# Designing a minibinder for methyl-coenzyme M reductase operon protein D

The target is methyl-coenzyme M reductase operon protein D from Methanococcus vannielii. Its site comprises an exposed strand edge, neighbouring hydrophobic side chains, and flanking loops and helices.

Target sequence: MIELEVFPHRYLKAETTENFLNSAYSFSTVERVVIHGESLPKKVGYGPAKGSPVNHSEKKEITVKGVPVELNLQVGRLWVLLKDESEIEKIDELCKELFPFGYRLTKGKFLRDTPTVSDFIKYGESAVENIDPKLLSATDPRSKFQNSVKMIPKSENSTE

Starting binder, 63 residues: DDYTEEDYLADLAEAREAFAEAGLPPPDFPPKRDEAGRLRRITYHRIIIVDPANGVEAFFIYV

Computed backbone of the complex, before any changes:
């Protein structure tokens, strides 16, 4: 399995995100795509418009291979899981076509399957033990900086 | 138009509700301040796993 980070230099519109996903899933090696970005609140929580619903144009639903996907975020980056390296150039060509404003495409490790010290601090030990491993793999993309600290045994936690 | 403690408490309530609705343990969201001592707005991110064969999952993370 190969992991790619797609980092466009602008937040993506819903239509651009939809086009990227449907084109990527037409490739034979694409196993999974993970969308990441800052969540949009249900209502404006601050300023003169406080309490008003967030603008409809930012809360779009897209369709990916017939499956509805509710975005509700500012699409900041995408992680693409590939079966092998054979179609990386196709992903790069797709990025070049859809992101004329610029992008960075990086091969690396962005999805993890083990808890980190940061996960225990954020959620507490009991919650981490019961969290779906798939959720852990997406909880902190910066853990790719090789936070190699193994999960600490339950007896004592030395988080400091 | 400054970001007040009342605005922060409202954002905190909304963020905790969003995590609870997603079935996630809500973090504490400890207050953060800039160099001037002003409260920083609470932010959190959304992760959407798109796997058409197995469906779509969405959840939040606190960064």
């Amino acid at each position: 399995m190969i992991e790619l980070e797609v980092f466009p230099h602008r937040y993506l519109k819903a239509e651009t995100t939809e086009n990227f996903l449907n084109s990527a899933y037409s490739f034979s090696t694409v196993e999974r795509v993970v969308i990441h970005g800052e969540s949009l609140p249900k209502k404006v929580g601050y300023g003169p418009a406080k309490g008003s619903p967030v603008n409809h144009s930012e809360k779009k639903e897209i369709t990916v291979k017939g499956v509805p996907v509710e975005l509700n975020l500012q699409v900041g980056r995408l992680w693409v899981l590939l079966k092998d390296e054979s179609e990386i150039e196709k992903i790069d060509e797709l990025c070049k076509e859809l992101f004329p404003f610029g992008y960075r495409l990086t091969k690396g490790k962005f999805l993890r399957d083990t808890p980190t010290v940061s996960d225990f601090i954020k959620y507490g030990e009991s919650a981490v033990e019961n969290i779906d491993p798939k959720l852990l793999s997406a909880t902190d993309p910066r853990s790719k900086f090789q936070n190699s600290v193994k999960m600490i045994p339950k007896s004592e936690n030395s988080t400091e | 138009d400054d970001y007040t403690e009342e605005d922060y408490l409202a954002d905190l309530a909304e963020a905790r509700e969003a995590f609870a609705e997603a079935g996630l343990p809500p973090p504490d969201f400890p207050p953060k301040r800039d160099e001037a001592g002003r409260l920083r707005r609470i932010t959190y991110h959304r992760i959407i796993i798109v796997d058409p064969a197995n469906g779509v999952e969405a959840f939040f993370i606190y960064v």

The binder's first strand pairs with the target's Val33 to Ser39 stretch. All structures and binding outcomes here are computed, not measured. Each mutant is built from and compared with the reference, the best design so far.

## Y44H + I47T + F59I

In the binder's strands, Tyr44 pairs with target Ser39, Ile47 contacts target His36 and Ala138, and Phe59 grazes target Leu135. Is predicted binding better, worse or the same?

Result: About the same. The pose shifts, His44 and Thr47 add hydrogen bonds to target Ser39 and His36, and Ile59 pairs with target Ile152, without net benefit.

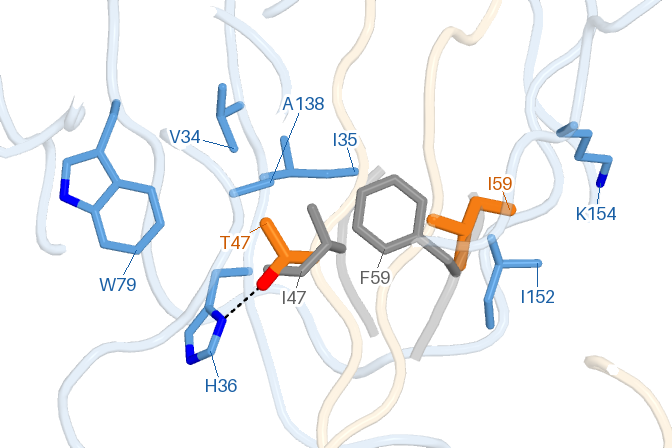
I47T + F59I near target His36, Ala138 and Ile152, with old side chains gray, new ones orange and target residues blue. Throughout, dashed lines are the polar contacts of just the one model drawn; only those that persist from model to model count as bonds in the text.

## L24F + E57A

Neither the binder's loop residue Leu24 nor its second-strand Glu57 has a steady partner. What happens to predicted binding?

Result: It likely stays put. In a shifted pose, Phe24 meets target Met151 to Pro153 and Ala57 meets target Leu135, perhaps too peripherally to matter.

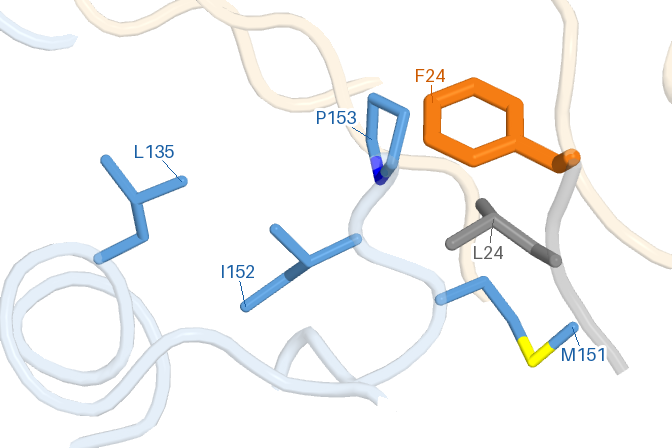
L24F near target Met151, Ile152 and Pro153.

## I47D

Binder Ile47 lies against target His36 and Ala138. Is predicted binding gained or reduced?

Result: Gained, and this mutant becomes the reference. Asp47 touches target Val34 and hydrogen-bonds to target His36. A carboxylate may suit that histidine in this setting.

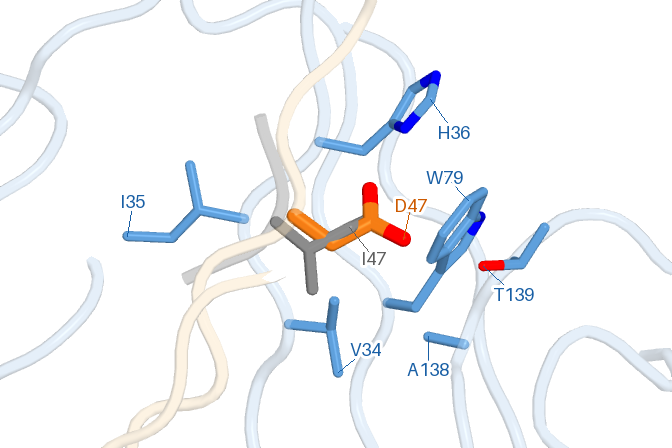
I47D near target Val34, His36 and Ala138.

## R46M + E57K + F60P

In the binder's strands, Arg46 contacts target Ser39, Asn72 and Leu73, Glu57 touches target Val69, and Phe60 touches target Val149 to Met151. Do these changes leave predicted binding unchanged?

Result: No, it goes up, and all three are kept. The pose shifts. Met46 retains target Ser39 and Leu73, Lys57 grazes target Leu135, and Pro60 has no steady partner. These contacts do not explain the gain.

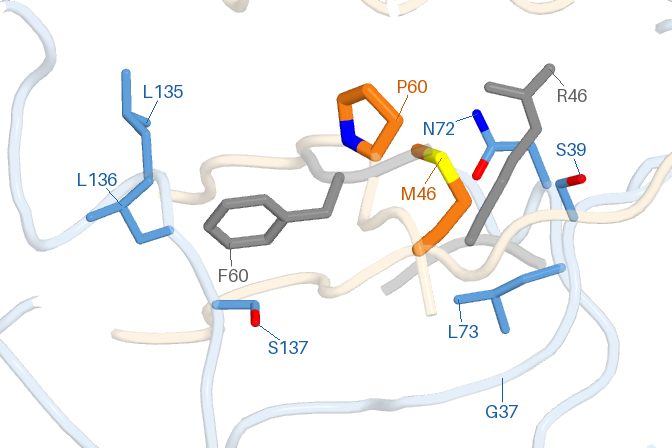
R46M + F60P near target Ser39, Leu73 and Leu135.

## E14W

Glu14, in the binder's helix, hydrogen-bonds to the backbone of target Lys42. Is this mutant predicted to bind better, worse or the same?

Result: About the same. Trp14 lies along target Leu40 to Lys42, possibly making up in surface contact for the lost bond.

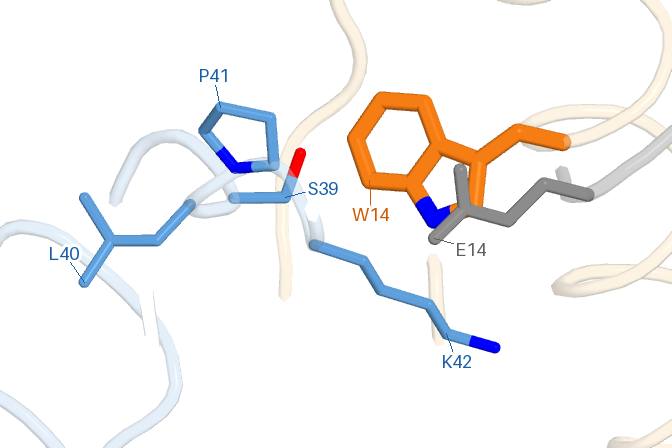
E14W near target Leu40, Pro41 and Lys42.

## Y8W + V63Q

The binder's helical Tyr8 has no lasting target contact, and its terminal Val63 brushes target Lys122. What happens to predicted binding?

Result: It goes up, and both changes carry forward. Trp8 also lacks a partner and Gln63 only skims target Asp140 to Arg142, leaving the cause unclear.

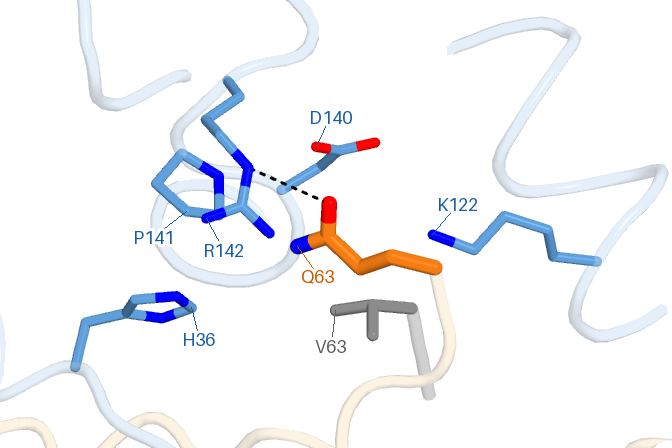
V63Q near target Lys122 and Asp140 to Arg142.

## D7W + I48W

The binder's helical Asp7 forms a salt bridge with target Lys50, and its first-strand Ile48 nestles among target Ile35, Leu71 and Leu73. Is predicted binding gained or reduced?

Result: Greatly reduced. Trp7 trades the salt bridge for contacts along that loop, and Trp48 spreads across target Val69 to Leu73. It may be too bulky there, though neither change is isolated.

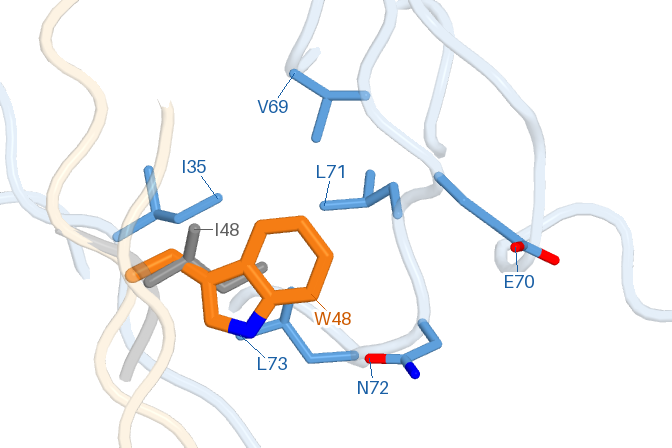
I48W near target Ile35, Leu71 and Leu73.

## D47L + I48A

Binder Asp47 bonds to target His36, while Ile48 occupies the target's hydrophobic patch. Does this pair leave predicted binding unchanged?

Result: No, it falls sharply. Leu47 reaches target Trp79 but loses the hydrogen bond, and Ala48 loses target Leu71 and Leu73. Either loss could contribute.

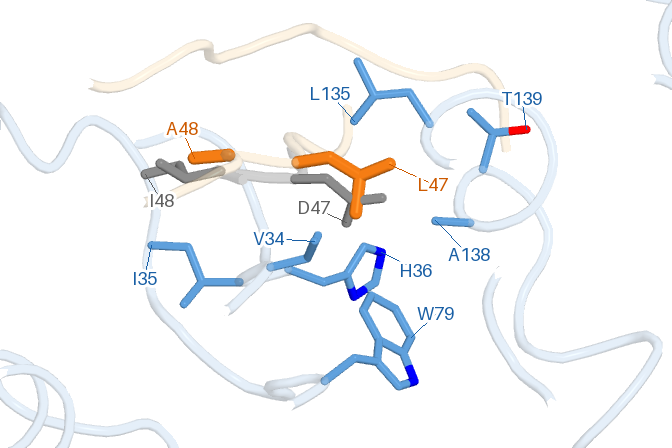
D47L + I48A near target Ile35, His36 and Trp79.

## P25V + F59Y + Q63N

The binder's loop residue Pro25 touches target Tyr123, Phe59 touches target Leu135, and Gln63 skims target Asp140 to Arg142. Is predicted binding better, worse or the same?

Result: About the same. Val25 adds a backbone bond to target Tyr123, Tyr59 reaches target Ile131, and Asn63 brushes target Lys122. Losses elsewhere may offset these additions.

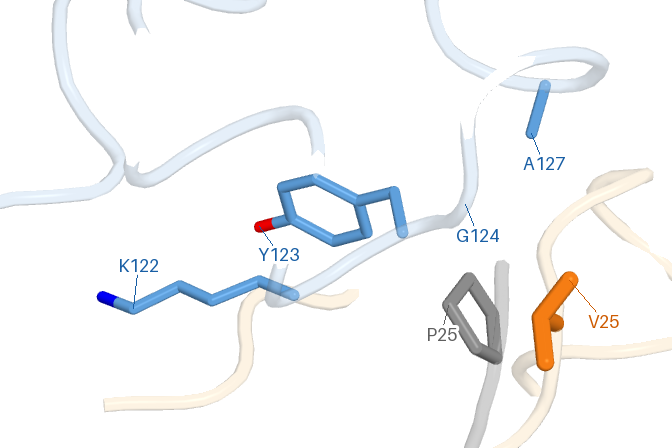
P25V near target Lys122 and Tyr123.

## D47I

Binder Asp47 touches target Val34 and Ala138 and bonds to target His36. What happens to predicted binding when isoleucine returns?

Result: It likely stays put. Ile47 rests against all three and target Trp79. Aspartate's earlier advantage therefore seems to depend on the surrounding design.

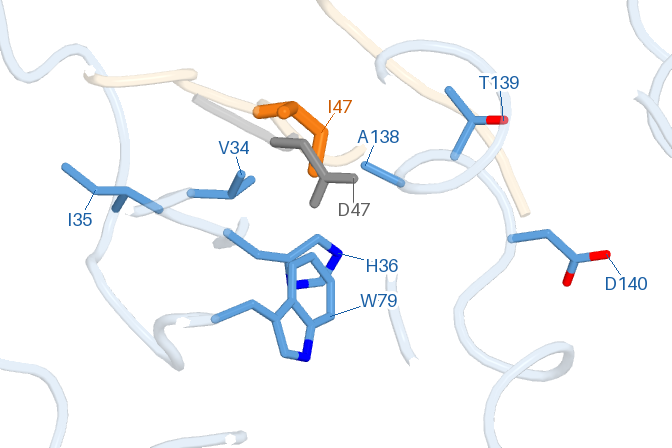
D47I near target Val34, His36, Trp79 and Ala138.

## D47L + P52Q + Q63V

Binder Asp47 bonds to target His36, loop residue Pro52 rests on target Tyr25 and Lys65, and Gln63 makes only glancing contact. Is predicted binding gained or reduced?

Result: Reduced. Leu47 loses its bond, Gln52 bonds to target Glu31 and Lys65, and Val63's backbone bonds to target Lys122. Gln52 leaves target Tyr25 and binder Val50 leaves target Ile35 and Val64, so looser hydrophobic packing may be responsible.

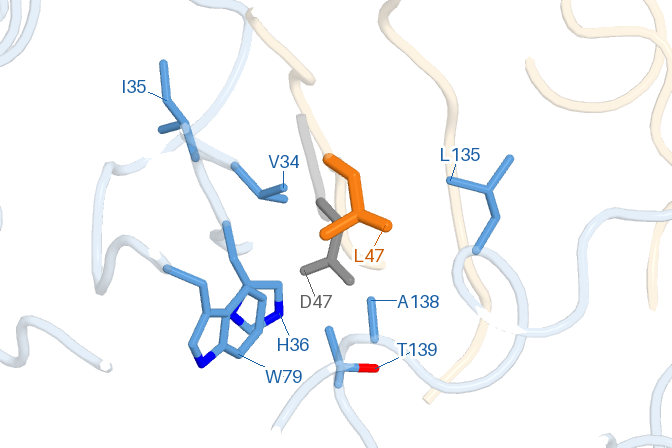
D47L near target Val34, His36 and Ala138.

## I48A

Binder Ile48 contacts target Ile35, Leu71 and Leu73. Does this change alone leave predicted binding unchanged?

Result: No, it drops steeply. Ala48 keeps its backbone pairing with target Ile35 but reaches neither leucine, suggesting that the side chain must fill this patch.

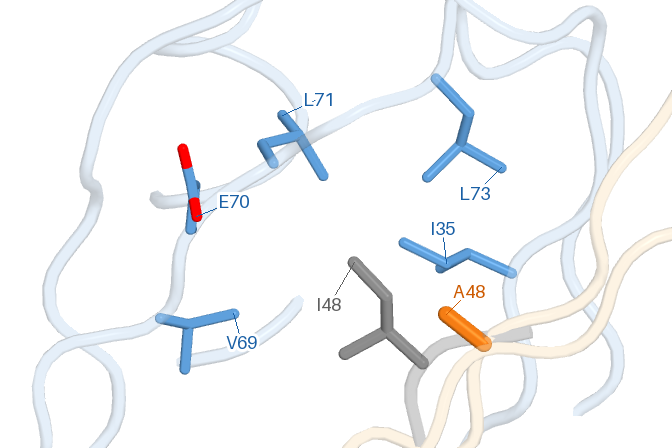
I48A near target Ile35, Leu71 and Leu73.

## D47I + K57A + Q63V

Binder Asp47 bonds to target His36, Lys57 leans on target Leu135, and Gln63 sits at the fringe. Is predicted binding better, worse or the same?

Result: About the same. Ile47 swaps the bond for nonpolar contact, Ala57 still touches target Leu135, and Val63 has no steady partner. The replaced side chains appear dispensable.

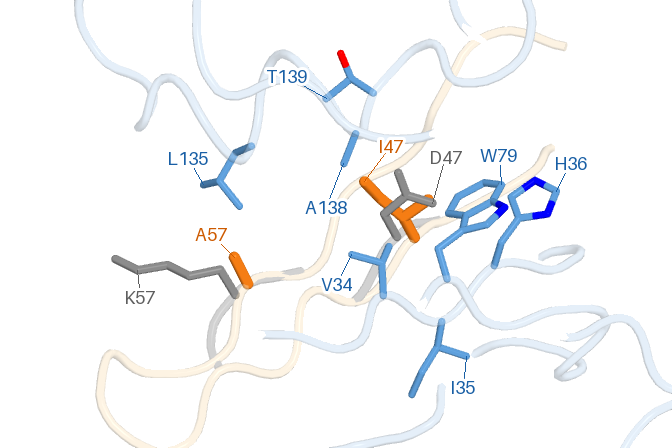
D47I + K57A near target His36, Leu135 and Ala138.

## V50M

The binder's first-strand Val50 sits against target Ile35, Val64 and Val69. What happens to predicted binding?

Result: It likely dips slightly. Met50 keeps its backbone bonds but exchanges target Ile35 and Val69 for Leu21 and Tyr25. A compact, branched side chain may fit better.

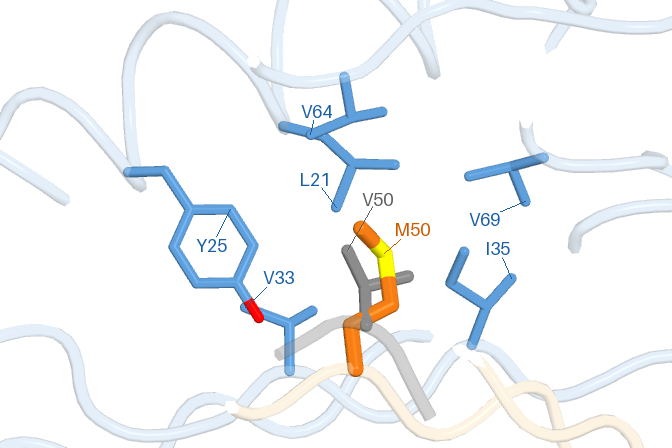
V50M near target Leu21, Tyr25, Ile35 and Val64.

## E14Q

Binder Glu14 lies against target Lys42. Is predicted binding gained or reduced?

Result: Probably reduced. Gln14 instead bonds to the backbone of target Lys43. Charge loss alone is an unlikely cause, since tryptophan is tolerated; losing contact with target Lys42 may matter more.

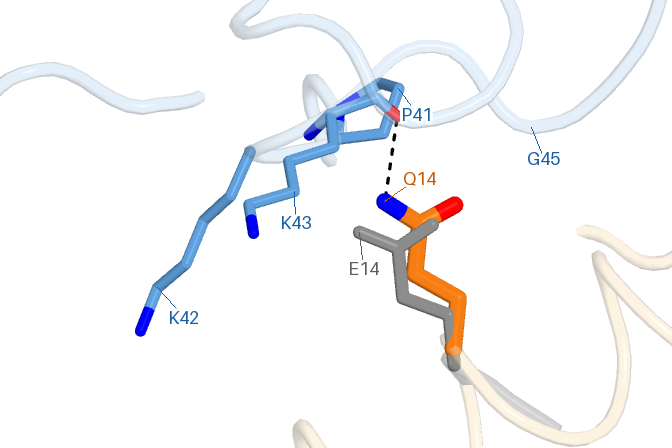
E14Q near target Lys42 and Lys43.

## P31M + M46A + I61L

Binder Met46 touches target Ser39 and Leu73. In the binder's loops, Pro31 lacks a steady partner and Ile61 touches target Thr139. Do these changes leave predicted binding unchanged?

Result: No, it rises slightly, giving a new reference. Met31 still lacks a partner, Ala46 keeps only the backbone bond to target Gly37, and Leu61 moves to target Ala138. No single change can be credited, but a long side chain at 46 seems unnecessary.

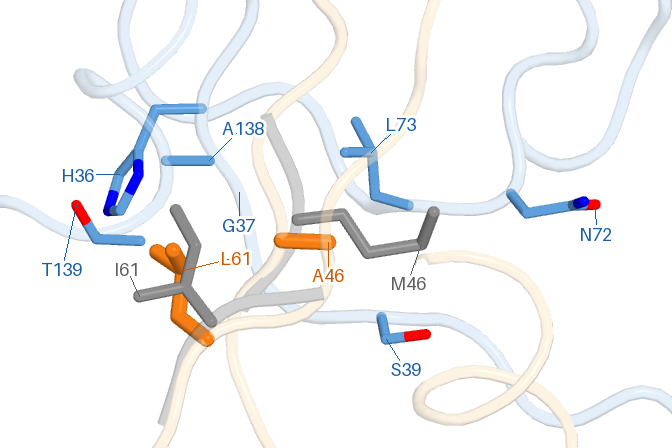
M46A + I61L near target Gly37, Leu73 and Ala138.

## E14Q + H45Y + D47H

Binder Glu14 bonds to target Lys42, first-strand His45 covers target His36 to Glu38, and Asp47 bonds to target His36. Is predicted binding better, worse or the same?

Result: About the same. All three replacements preserve those interactions, which may explain the tie. His47 also reaches target Trp79 and Ala138 to Asp140, without evident benefit.

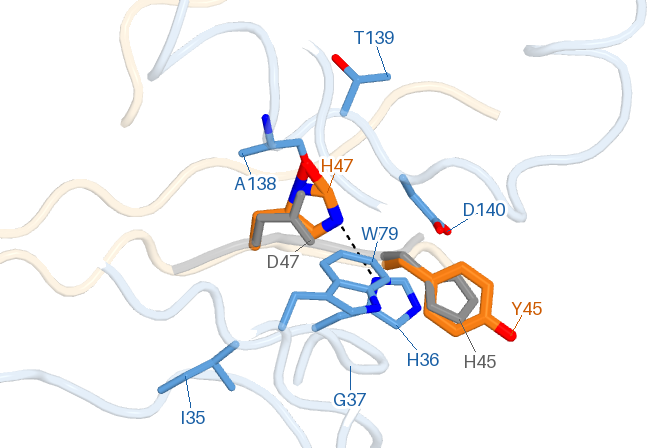
H45Y + D47H near target His36, Gly37 and Trp79.

## P25M + H45N

Binder Pro25 grazes target Tyr123, and His45 spans target His36 to Glu38. What happens to predicted binding?

Result: It goes down. Met25 merely brushes target Lys122, while Asn45 loses target Gly37 and Glu38. A ring may cover this stretch better, though that change is not isolated.

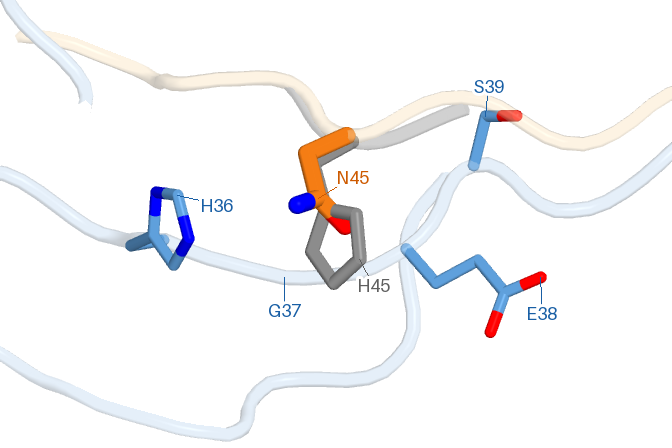
H45N near target His36, Gly37 and Glu38.

## D7Q

Binder Asp7 pairs its charge with target Lys50. Is predicted binding gained or reduced?

Result: Neither; it is about unchanged. Gln7 touches target Tyr46, and binder Glu6 takes over the salt bridge, possibly compensating.

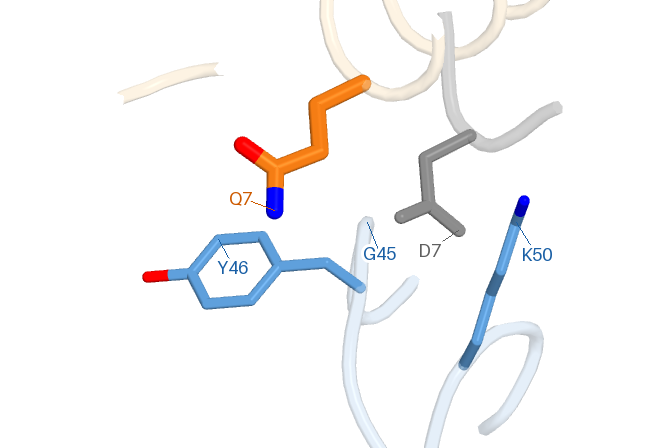
D7Q near target Tyr46 and Lys50.

## The final design

The best design is the P31M + M46A + I61L mutant. It differs from the start by Y8W + P31M + R46A + I47D + E57K + F60P + I61L + V63Q and is predicted to bind far better, with moderate confidence in the modelled interface.

Final sequence: DDYTEEDWLADLAEAREAFAEAGLPPPDFPMKRDEAGRLRRITYHADIIVDPANGVKAFPLYQ

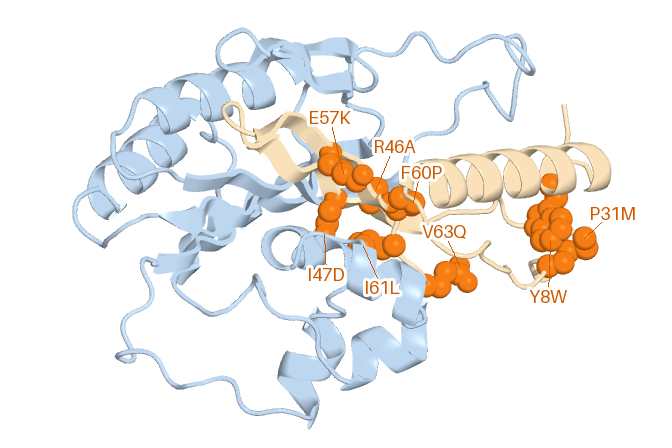
The final complex, with the target pale blue, the binder pale orange and side chains that differ from the start as orange spheres.

## What this target wants

The predictions favor a binder strand whose positions 44, 46, 48 and 50 pair through the backbone with target Ser39, Gly37, Ile35 and Val33. The clearest side-chain preference is isoleucine at 48, against target Ile35, Leu71 and Leu73. Valine is mildly preferred at 50, and combined changes suggest a ring at 45 and proline at 52.

Binder position 46 can be small. Position 47 accepts either a hydrogen-bond partner for target His36 or isoleucine, and position 14 seems best kept touching target Lys42.

The predictions disfavor alanine at 48, and probably tryptophan there too. Extra peripheral contacts alone bring no dependable gain.